# Tuning a minibinder for an archaeal YprB protein

The target is an archaeal YprB ribonuclease H-like domain-containing protein, or possibly one domain of it: MKPITLDIETSGLDPITEMIIAIGYRVGNSKTKVIFSEKPETERETIEQFINLIKEQNPEKTVLVTFRGKNFDIPFLILRAIKYDIDPTPLLALKHVDIHEILKSFTGKSVSLDAIREFIGSWRKTKYTGRSVPALYRDYLKTGDETFKKKIVKHLVDDVNTTYKMYLKISKILNFIFSEKDKNINLKI

The starting design is a 63-residue minibinder: MLREIGRKNGVVIIQDESPDDFGLTDAEKERYKLYDAISDIIDFSNDPAARRFAEALQEELFE

Here is the predicted structure of the unmutated complex.
Amino acid sequence: MKPITLDIETSGLDPITEMIIAIGYRVGNSKTKVIFSEKPETERETIEQFINLIKEQNPEKTVLVTFRGKNFDIPFLILRAIKYDIDPTPLLALKHVDIHEILKSFTGKSVSLDAIREFIGSWRKTKYTGRSVPALYRDYLKTGDETFKKKIVKHLVDDVNTTYKMYLKISKILNFIFSEKDKNINLKI
Amino acid sequence: MLREIGRKNGVVIIQDESPDDFGLTDAEKERYKLYDAISDIIDFSNDPAARRFAEALQEELFE
């Protein structure tokens, strides 16, 4: 199974009123890429490019890997695609591993990506001002200063890479973690 | 380091050029730390001279 690791950055939590600023993805062990909306009105193109990438995948050999994606990223992408009359069903055809769901099952609590970075022995450091993604995007739109965009993109890349590395760590044992009665998670390493 | 690899219809594609940090020896991890420090200057420094120096250094050491 080839993993496609996915994370998104949005202008807020509500997919009806907020937009996708950027989509971060990693196909297998390739370099992580980010599709970035240079302006709010280019959101349609961002979504379309990502869905076209997913349409090229063989659903029998591809697994979507996310962190909270079952409850946030995928519903968000679906609803924004519907807004633009873009068919979101290619996203629904893929099997899906949600790292947050798995770790909550093991620990009985929500586990943050920062905690995962510590757990896997991270030596990477997040370098940004601590300002929210919506605030960084507004400042990018206002000034054109590339450092605001690069902060958003770096945050997204770090999250995708952490999610991917955690998936690789647990991928060897996923068939033993999930009973056949509880979930049909089609994961092969 | 972040690199723009495409642009179309008001959308930009940016690729993370950082080396893969999975399965690294201890020596490779130390080299990675150096790459990250240089990349942070390139991507986030407010000093144009520092960015230009860091770009040249990264090209010399990693390319």

The binder's second strand pairs with a target strand, making backbone hydrogen bonds to T32, V34 and F36. On the binder, the following loop and first helix gather around the target's W123 and R124, while L2, I14 and F44 rest against a lysine-rich target helix spanning K149 to K154.

All structures and outcomes here are computational predictions, not assay results. Each variant is built from the best design so far, called the parent, and compared with it.

## Y32F/F44M

With Y32F/F44M in place, predicted binding is about the same as the parent's, and the parent stays. Binder residue 32 still meets the target's W123 without its hydroxyl. Methionine at 44 lies against the target's K150, K151 and K154 as phenylalanine did, suggesting that their hydrocarbon stems accept either nonpolar partner.

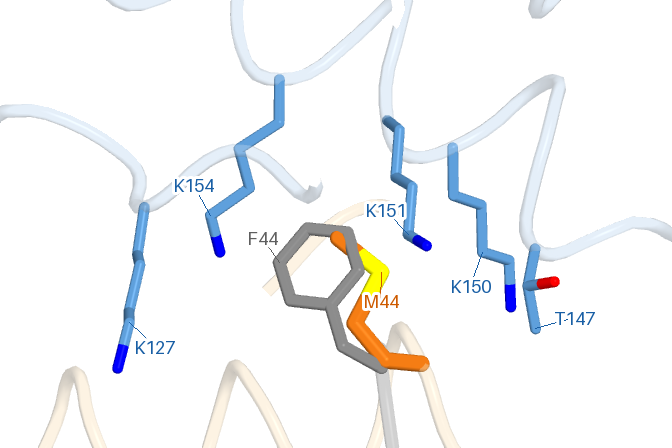
F44M near target K150, K151 and K154, with the old side chain gray, the new one orange and target residues blue. Here and below, any dashes link polar atoms that lie close in one sampled model; some don't hold up in repeat predictions, and the text doesn't count them.

## E17W/D36M

The E17W/D36M variant's predicted affinity is far lower than the parent's, with no reliable bound arrangement. Methionine cannot keep binder D36's salt bridge to target R124, and a bulky tryptophan replaces a loop glutamate that only grazed target K31. Either could be responsible.

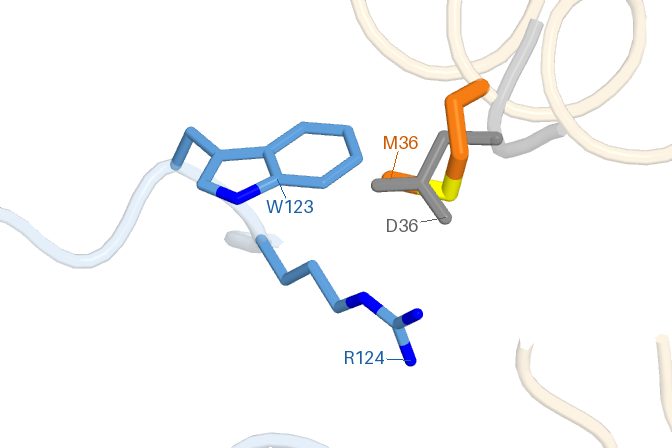
D36M beside target W123 and R124.

## D36M/A49E/E59K

Modeled next is D36M/A49E/E59K, which appears to leave binding unaffected and is not kept. Binder M36 retains contact with target W123 but loses the R124 salt bridge, while the other replacements sit in the second helix without lasting target contacts. The bridge thus looks dispensable, making E17W the likelier cause of the previous loss.

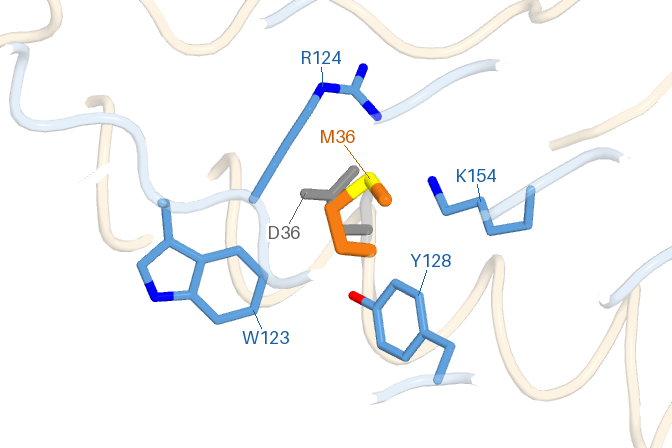
D36M among target W123, R124, Y128 and K154.

## R7E/N9H/D43P

For R7E/N9H/D43P, the computed verdict is a large loss, and the binder's placement becomes uncertain. In the parent, R7 pairs with target E38, N9 touches target E45, and D43 pairs with target K150. Glutamate at 7 would turn attraction into repulsion, and proline may distort the first helix, but their effects cannot be separated.

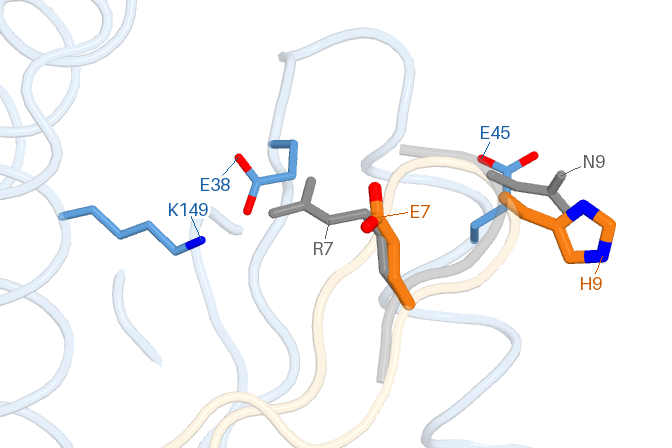
R7E and N9H near target E38, E45 and K149.

## Q15F/D16S/K33Y

Predicted affinity for Q15F/D16S/K33Y shows a steep decline from the parent, and no dependable complex emerges. The parent's Q15 lies along target K31 and K33, and its own K33 touches target W123. Binder D16 joins the strand pairing and hydrogen-bonds to target N161, a partner that serine may be too short to reach.

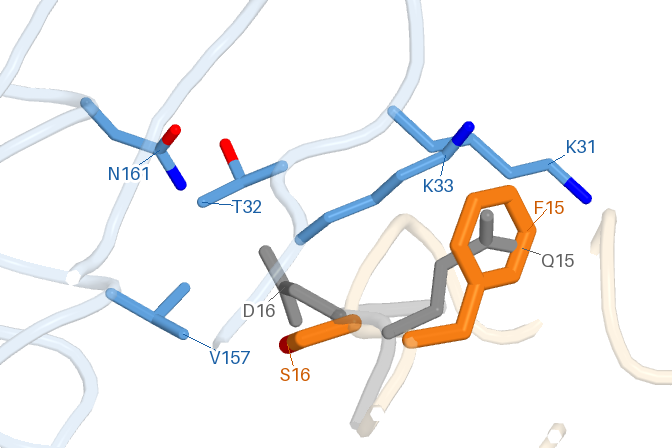
Q15F and D16S with target K31, T32, K33, V157 and N161.

## D21Y/K33L/F44Y

With D21Y/K33L/F44Y in place, modeled binding is weaker than the parent's. Binder Y21 stays against target W123 and R124 but forfeits the salt bridge to K165. Binder Y44 leaves the lysine-rich helix for target Y128, while L33 still meets W123. Both the lost charge pair and the displaced ring are plausible costs.

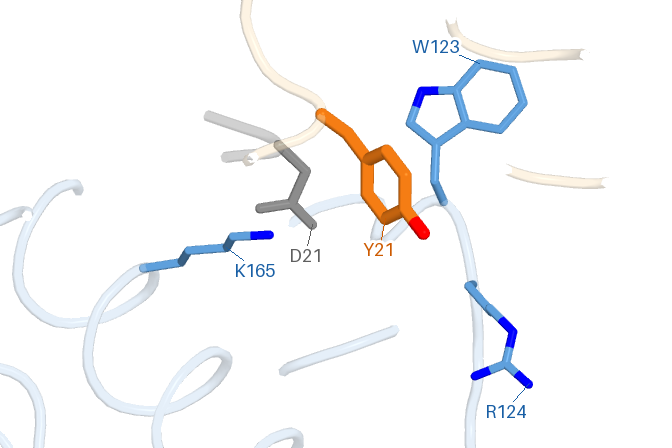
D21Y beside target W123, R124 and K165.

## I14L/D16Q

The I14L/D16Q variant's computed affinity is much lower than the parent's, and its position on the target is unresolved. Both replacements fall in the pairing strand, where I14 bonds to the backbone of target V34 and nestles against K149 and V153. Leucine lacks isoleucine's strand-favoring beta branch, and glutamine may fit poorly beside target V157 and N161.

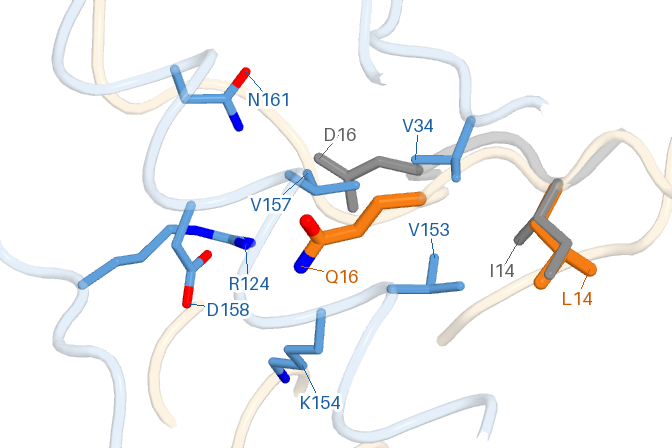
I14L and D16Q near target V34, V153, V157 and N161.

## D21N/L24Y/D43E

Here the model carries D21N/L24Y/D43E, which appears to impair binding. Binder Y24 makes fuller contact with target W123 than leucine did, and N21 hydrogen-bonds to that tryptophan's backbone. However, the salt bridges from binder positions 21 and 43 to target K165 and K150 disappear, which may outweigh those additions.

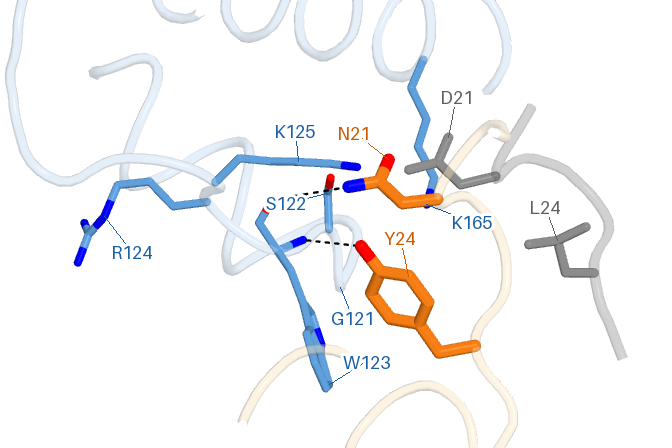
D21N and L24Y near target W123, R124, K125 and K165.

## V12K/D21N/D36P

The predicted verdict on V12K/D21N/D36P is a loss. Binder K12 keeps the backbone bond to target F36 but brings positive charge close to K149, and binder R7 loses its bridge to target E38. Binder N21 holds target K165 by only a hydrogen bond, while P36 gives up the bridge to target R124. Poorer charge matching is a reasonable explanation.

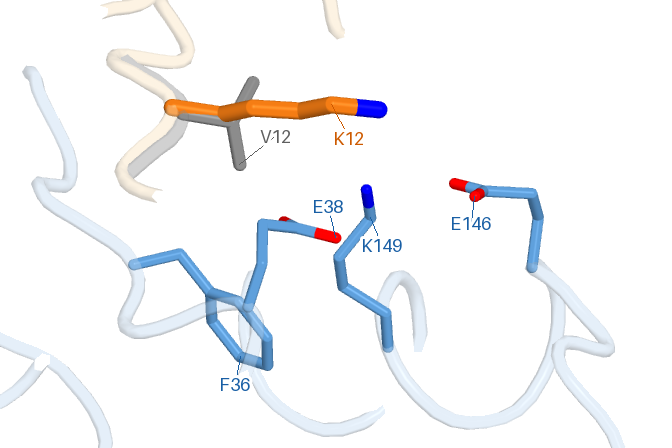
V12K among target F36, E38, E146 and K149.

## E17Q/P19S/D43V

Expected affinity for E17Q/P19S/D43V falls far below the parent's, leaving no trustworthy bound structure. Valine cannot reproduce binder D43's salt bridge to target K150 and generally suits helices poorly. Loop residues E17 and P19 had little or no target contact, so the contacts alone hardly explain so large a drop.

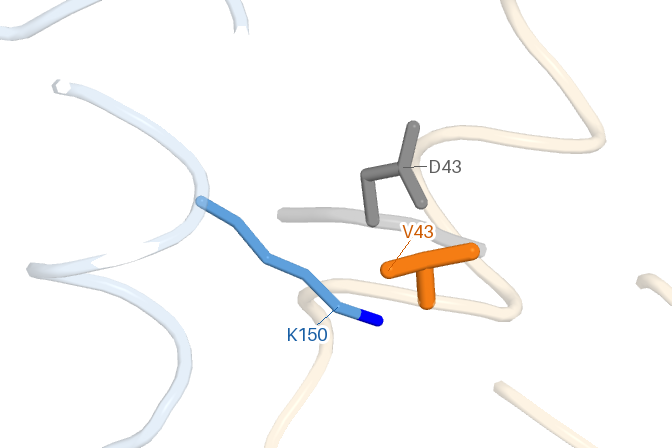
D43V near target K150, with the variant overlaid on the parent's pose.

## L2M/E17Y/D21T

With L2M/E17Y/D21T in place, binding is predicted to be weaker than the parent's. Binder Y17 settles against target K31, but M2 lacks leucine's contact with target K150. Binder T21 keeps only target W123, losing R124 and K165, which again suggests that the aspartate's charge matters.

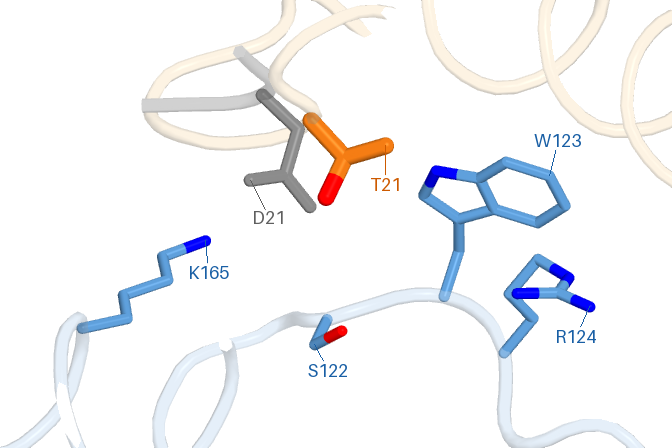
D21T with target S122, W123, R124 and K165.

## E17Q/D20N/N46H

The E17Q/D20N/N46H variant's predicted affinity is higher, and it becomes the new parent. Binder H46 hydrogen-bonds to target D145 and leans on T147, where asparagine had no stable contact. Binder Q17 gains a backbone hydrogen bond to target K31, and D21 adds a salt bridge to target R124. Together, these seem to outweigh the loss of binder D20's bridge to target R26.

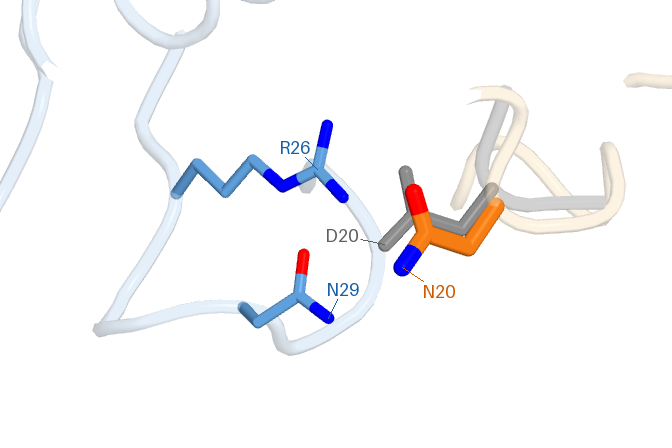
D20N beside target R26 and N29.

## K8E/I14T/N20V

Modeling K8E/I14T/N20V suggests severely impaired binding, with no convincing placement. The parent's K8 and N20 only skim the target, whereas I14 sits against target K149 and V153. Putting a smaller, polar threonine in that nonpolar contact is the most obvious suspect, though it is not tested alone.

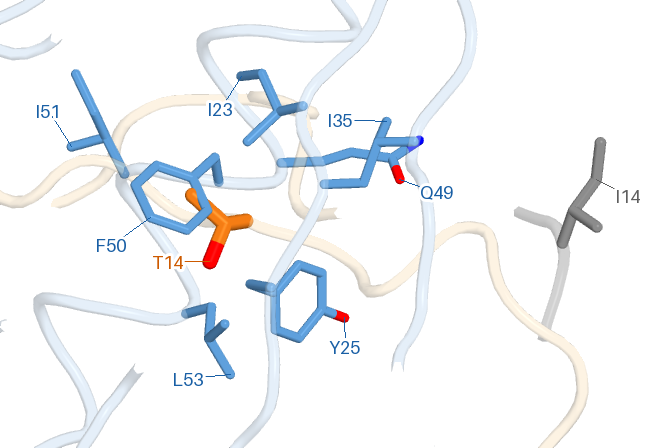
I14T overlaid on the parent's pose, with target residues including I23, Y25, I35 and F50.

## N20D/D21P/H46N

For N20D/D21P/H46N, the computed verdict is a heavy loss. Binder D20 recovers its bridge to target R26, but N46 gives up the hydrogen bond to target D145, and P21 loses the bridges to target R124 and K165. The restored charge pair apparently cannot compensate.

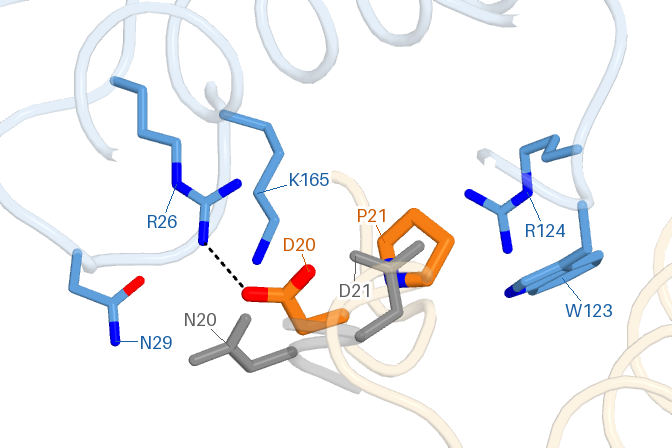
N20D and D21P near target R26, N29, W123, R124 and K165.

## I14F/K33I/D40Y

Predicted affinity for I14F/K33I/D40Y declines from the parent's. Binder F14 preserves isoleucine's contacts, but residue 33 shifts from target W123 to K125, and residue 40 loses touch with target Y128. Binder D21's bridge to target K165 also goes, so the replacements may unsettle the interface beyond their own neighbors.

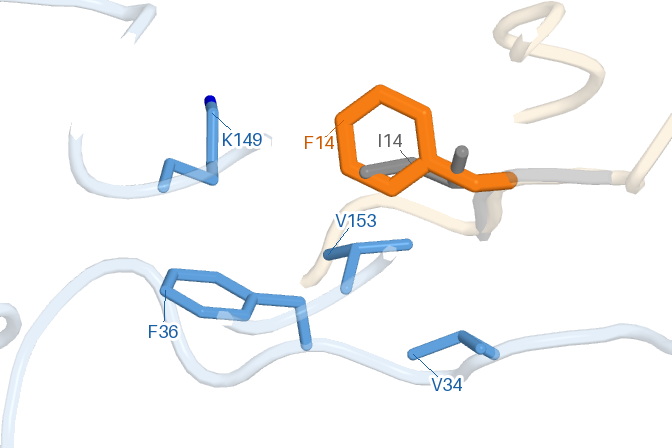
I14F among target V34, F36, K149 and V153.

## K8E/K29L

With K8E/K29L in place, predicted binding is stronger than the parent's, and both replacements carry forward. Binder L29 touches target W123 as lysine did, perhaps offering the ring a better nonpolar surface. Binder E8 remains peripheral, near target Q49. Elsewhere, binder N20 and D21 gain hydrogen bonds to target R26 and W123, respectively, although D21 releases R124. Shedding positive charge may also suit this lysine-rich site, but neither replacement can take sole credit.

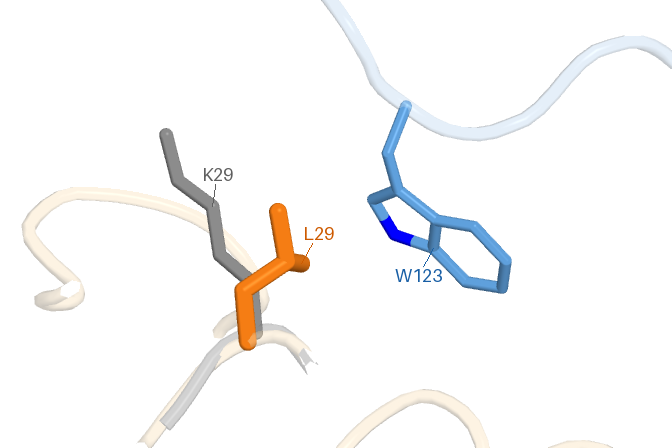
K29L beside target W123.

## G10A/D21V/H46Y

The G10A/D21V/H46Y variant's modeled affinity is far lower than the parent's, with no credible complex. Binder G10 makes backbone hydrogen bonds to target E38 and T42 from a turn that alanine might strain. Valine removes the charge that pairs with target K165, and tyrosine may not reproduce histidine's bond to target D145.

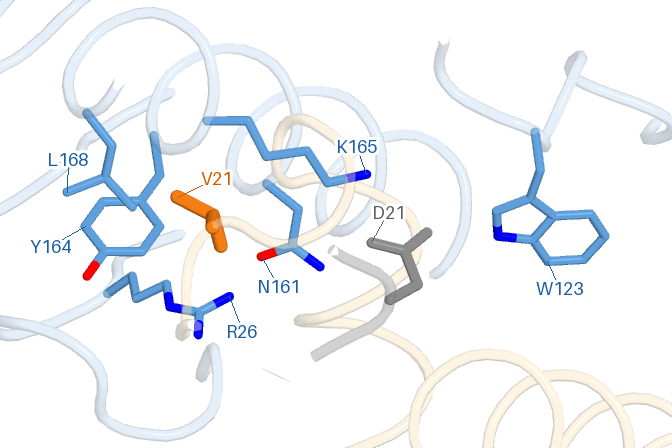
D21V overlaid on the parent's pose, near target W123, Y164, K165 and L168.

## L29Y/D43E

This model carries L29Y/D43E, which appears to impair binding greatly. Binder Y29 still meets target W123, and residue 43 remains at the fringe of target K150. The clearest loss is the hydrogen bond from binder H46 to target D145, but the contacts do not account well for the size of the decline.

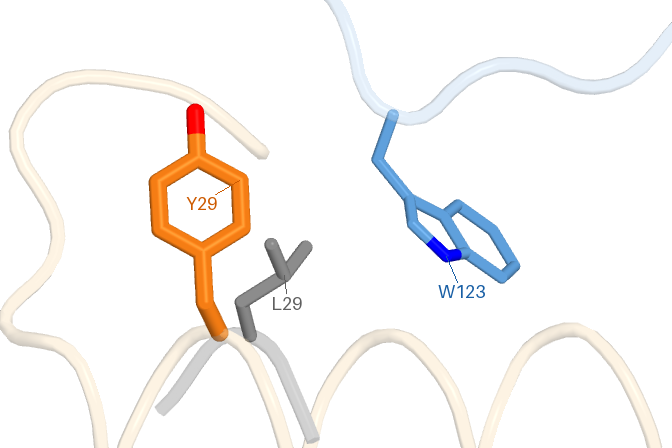
L29Y beside target W123.

## The resulting design

The best design overall is the K8E/K29L variant, which inherits E17Q/D20N/N46H: MLREIGRENGVVIIQDQSPNDFGLTDAELERYKLYDAISDIIDFSHDPAARRFAEALQEELFE

It is predicted to bind far better than the starting design, and its interface is modeled with confidence.

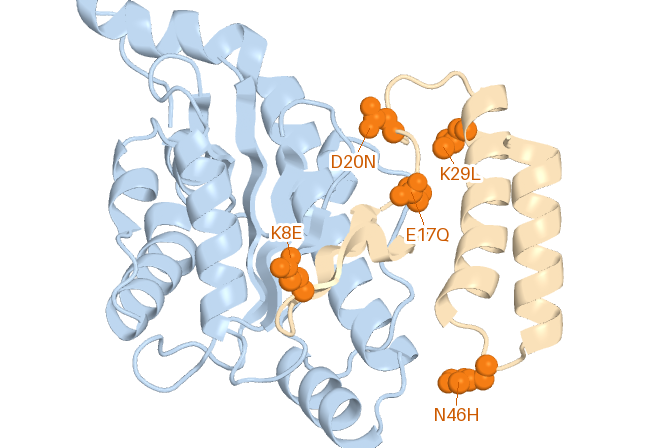
The whole final complex, with the target pale blue, the binder pale orange and side chains that differ from the start as orange spheres.

## What this target wants

The predictions favor a binder strand paired with target T32 to F36, with glycine at turn position 10, nonpolar beta-branched residues at 12 and 14, and aspartate at 16. They also favor aspartate at binder position 21, facing target K165. Every variant that replaces it fares worse, although always alongside other changes.

Around target W123, the preferred binder helix offers L29, an aromatic ring at 32 and the long stem of K33, while position 36 tolerates aspartate or methionine. Binder position 44 can cover the target's lysine stems with phenylalanine or methionine, and H46 supplies a hydrogen bond to target D145. The neutral amides Q17 and N20 are favored as part of a set with H46, as is E8 with L29.

The predictions argue against positive charge at binder position 12, negative charge at 7, prolines in the first helix, bulky aromatics at 17 or 29, and replacing I14, D16, D21 or D43. Because each warning comes from combined replacements, those that recur across variants deserve the most weight.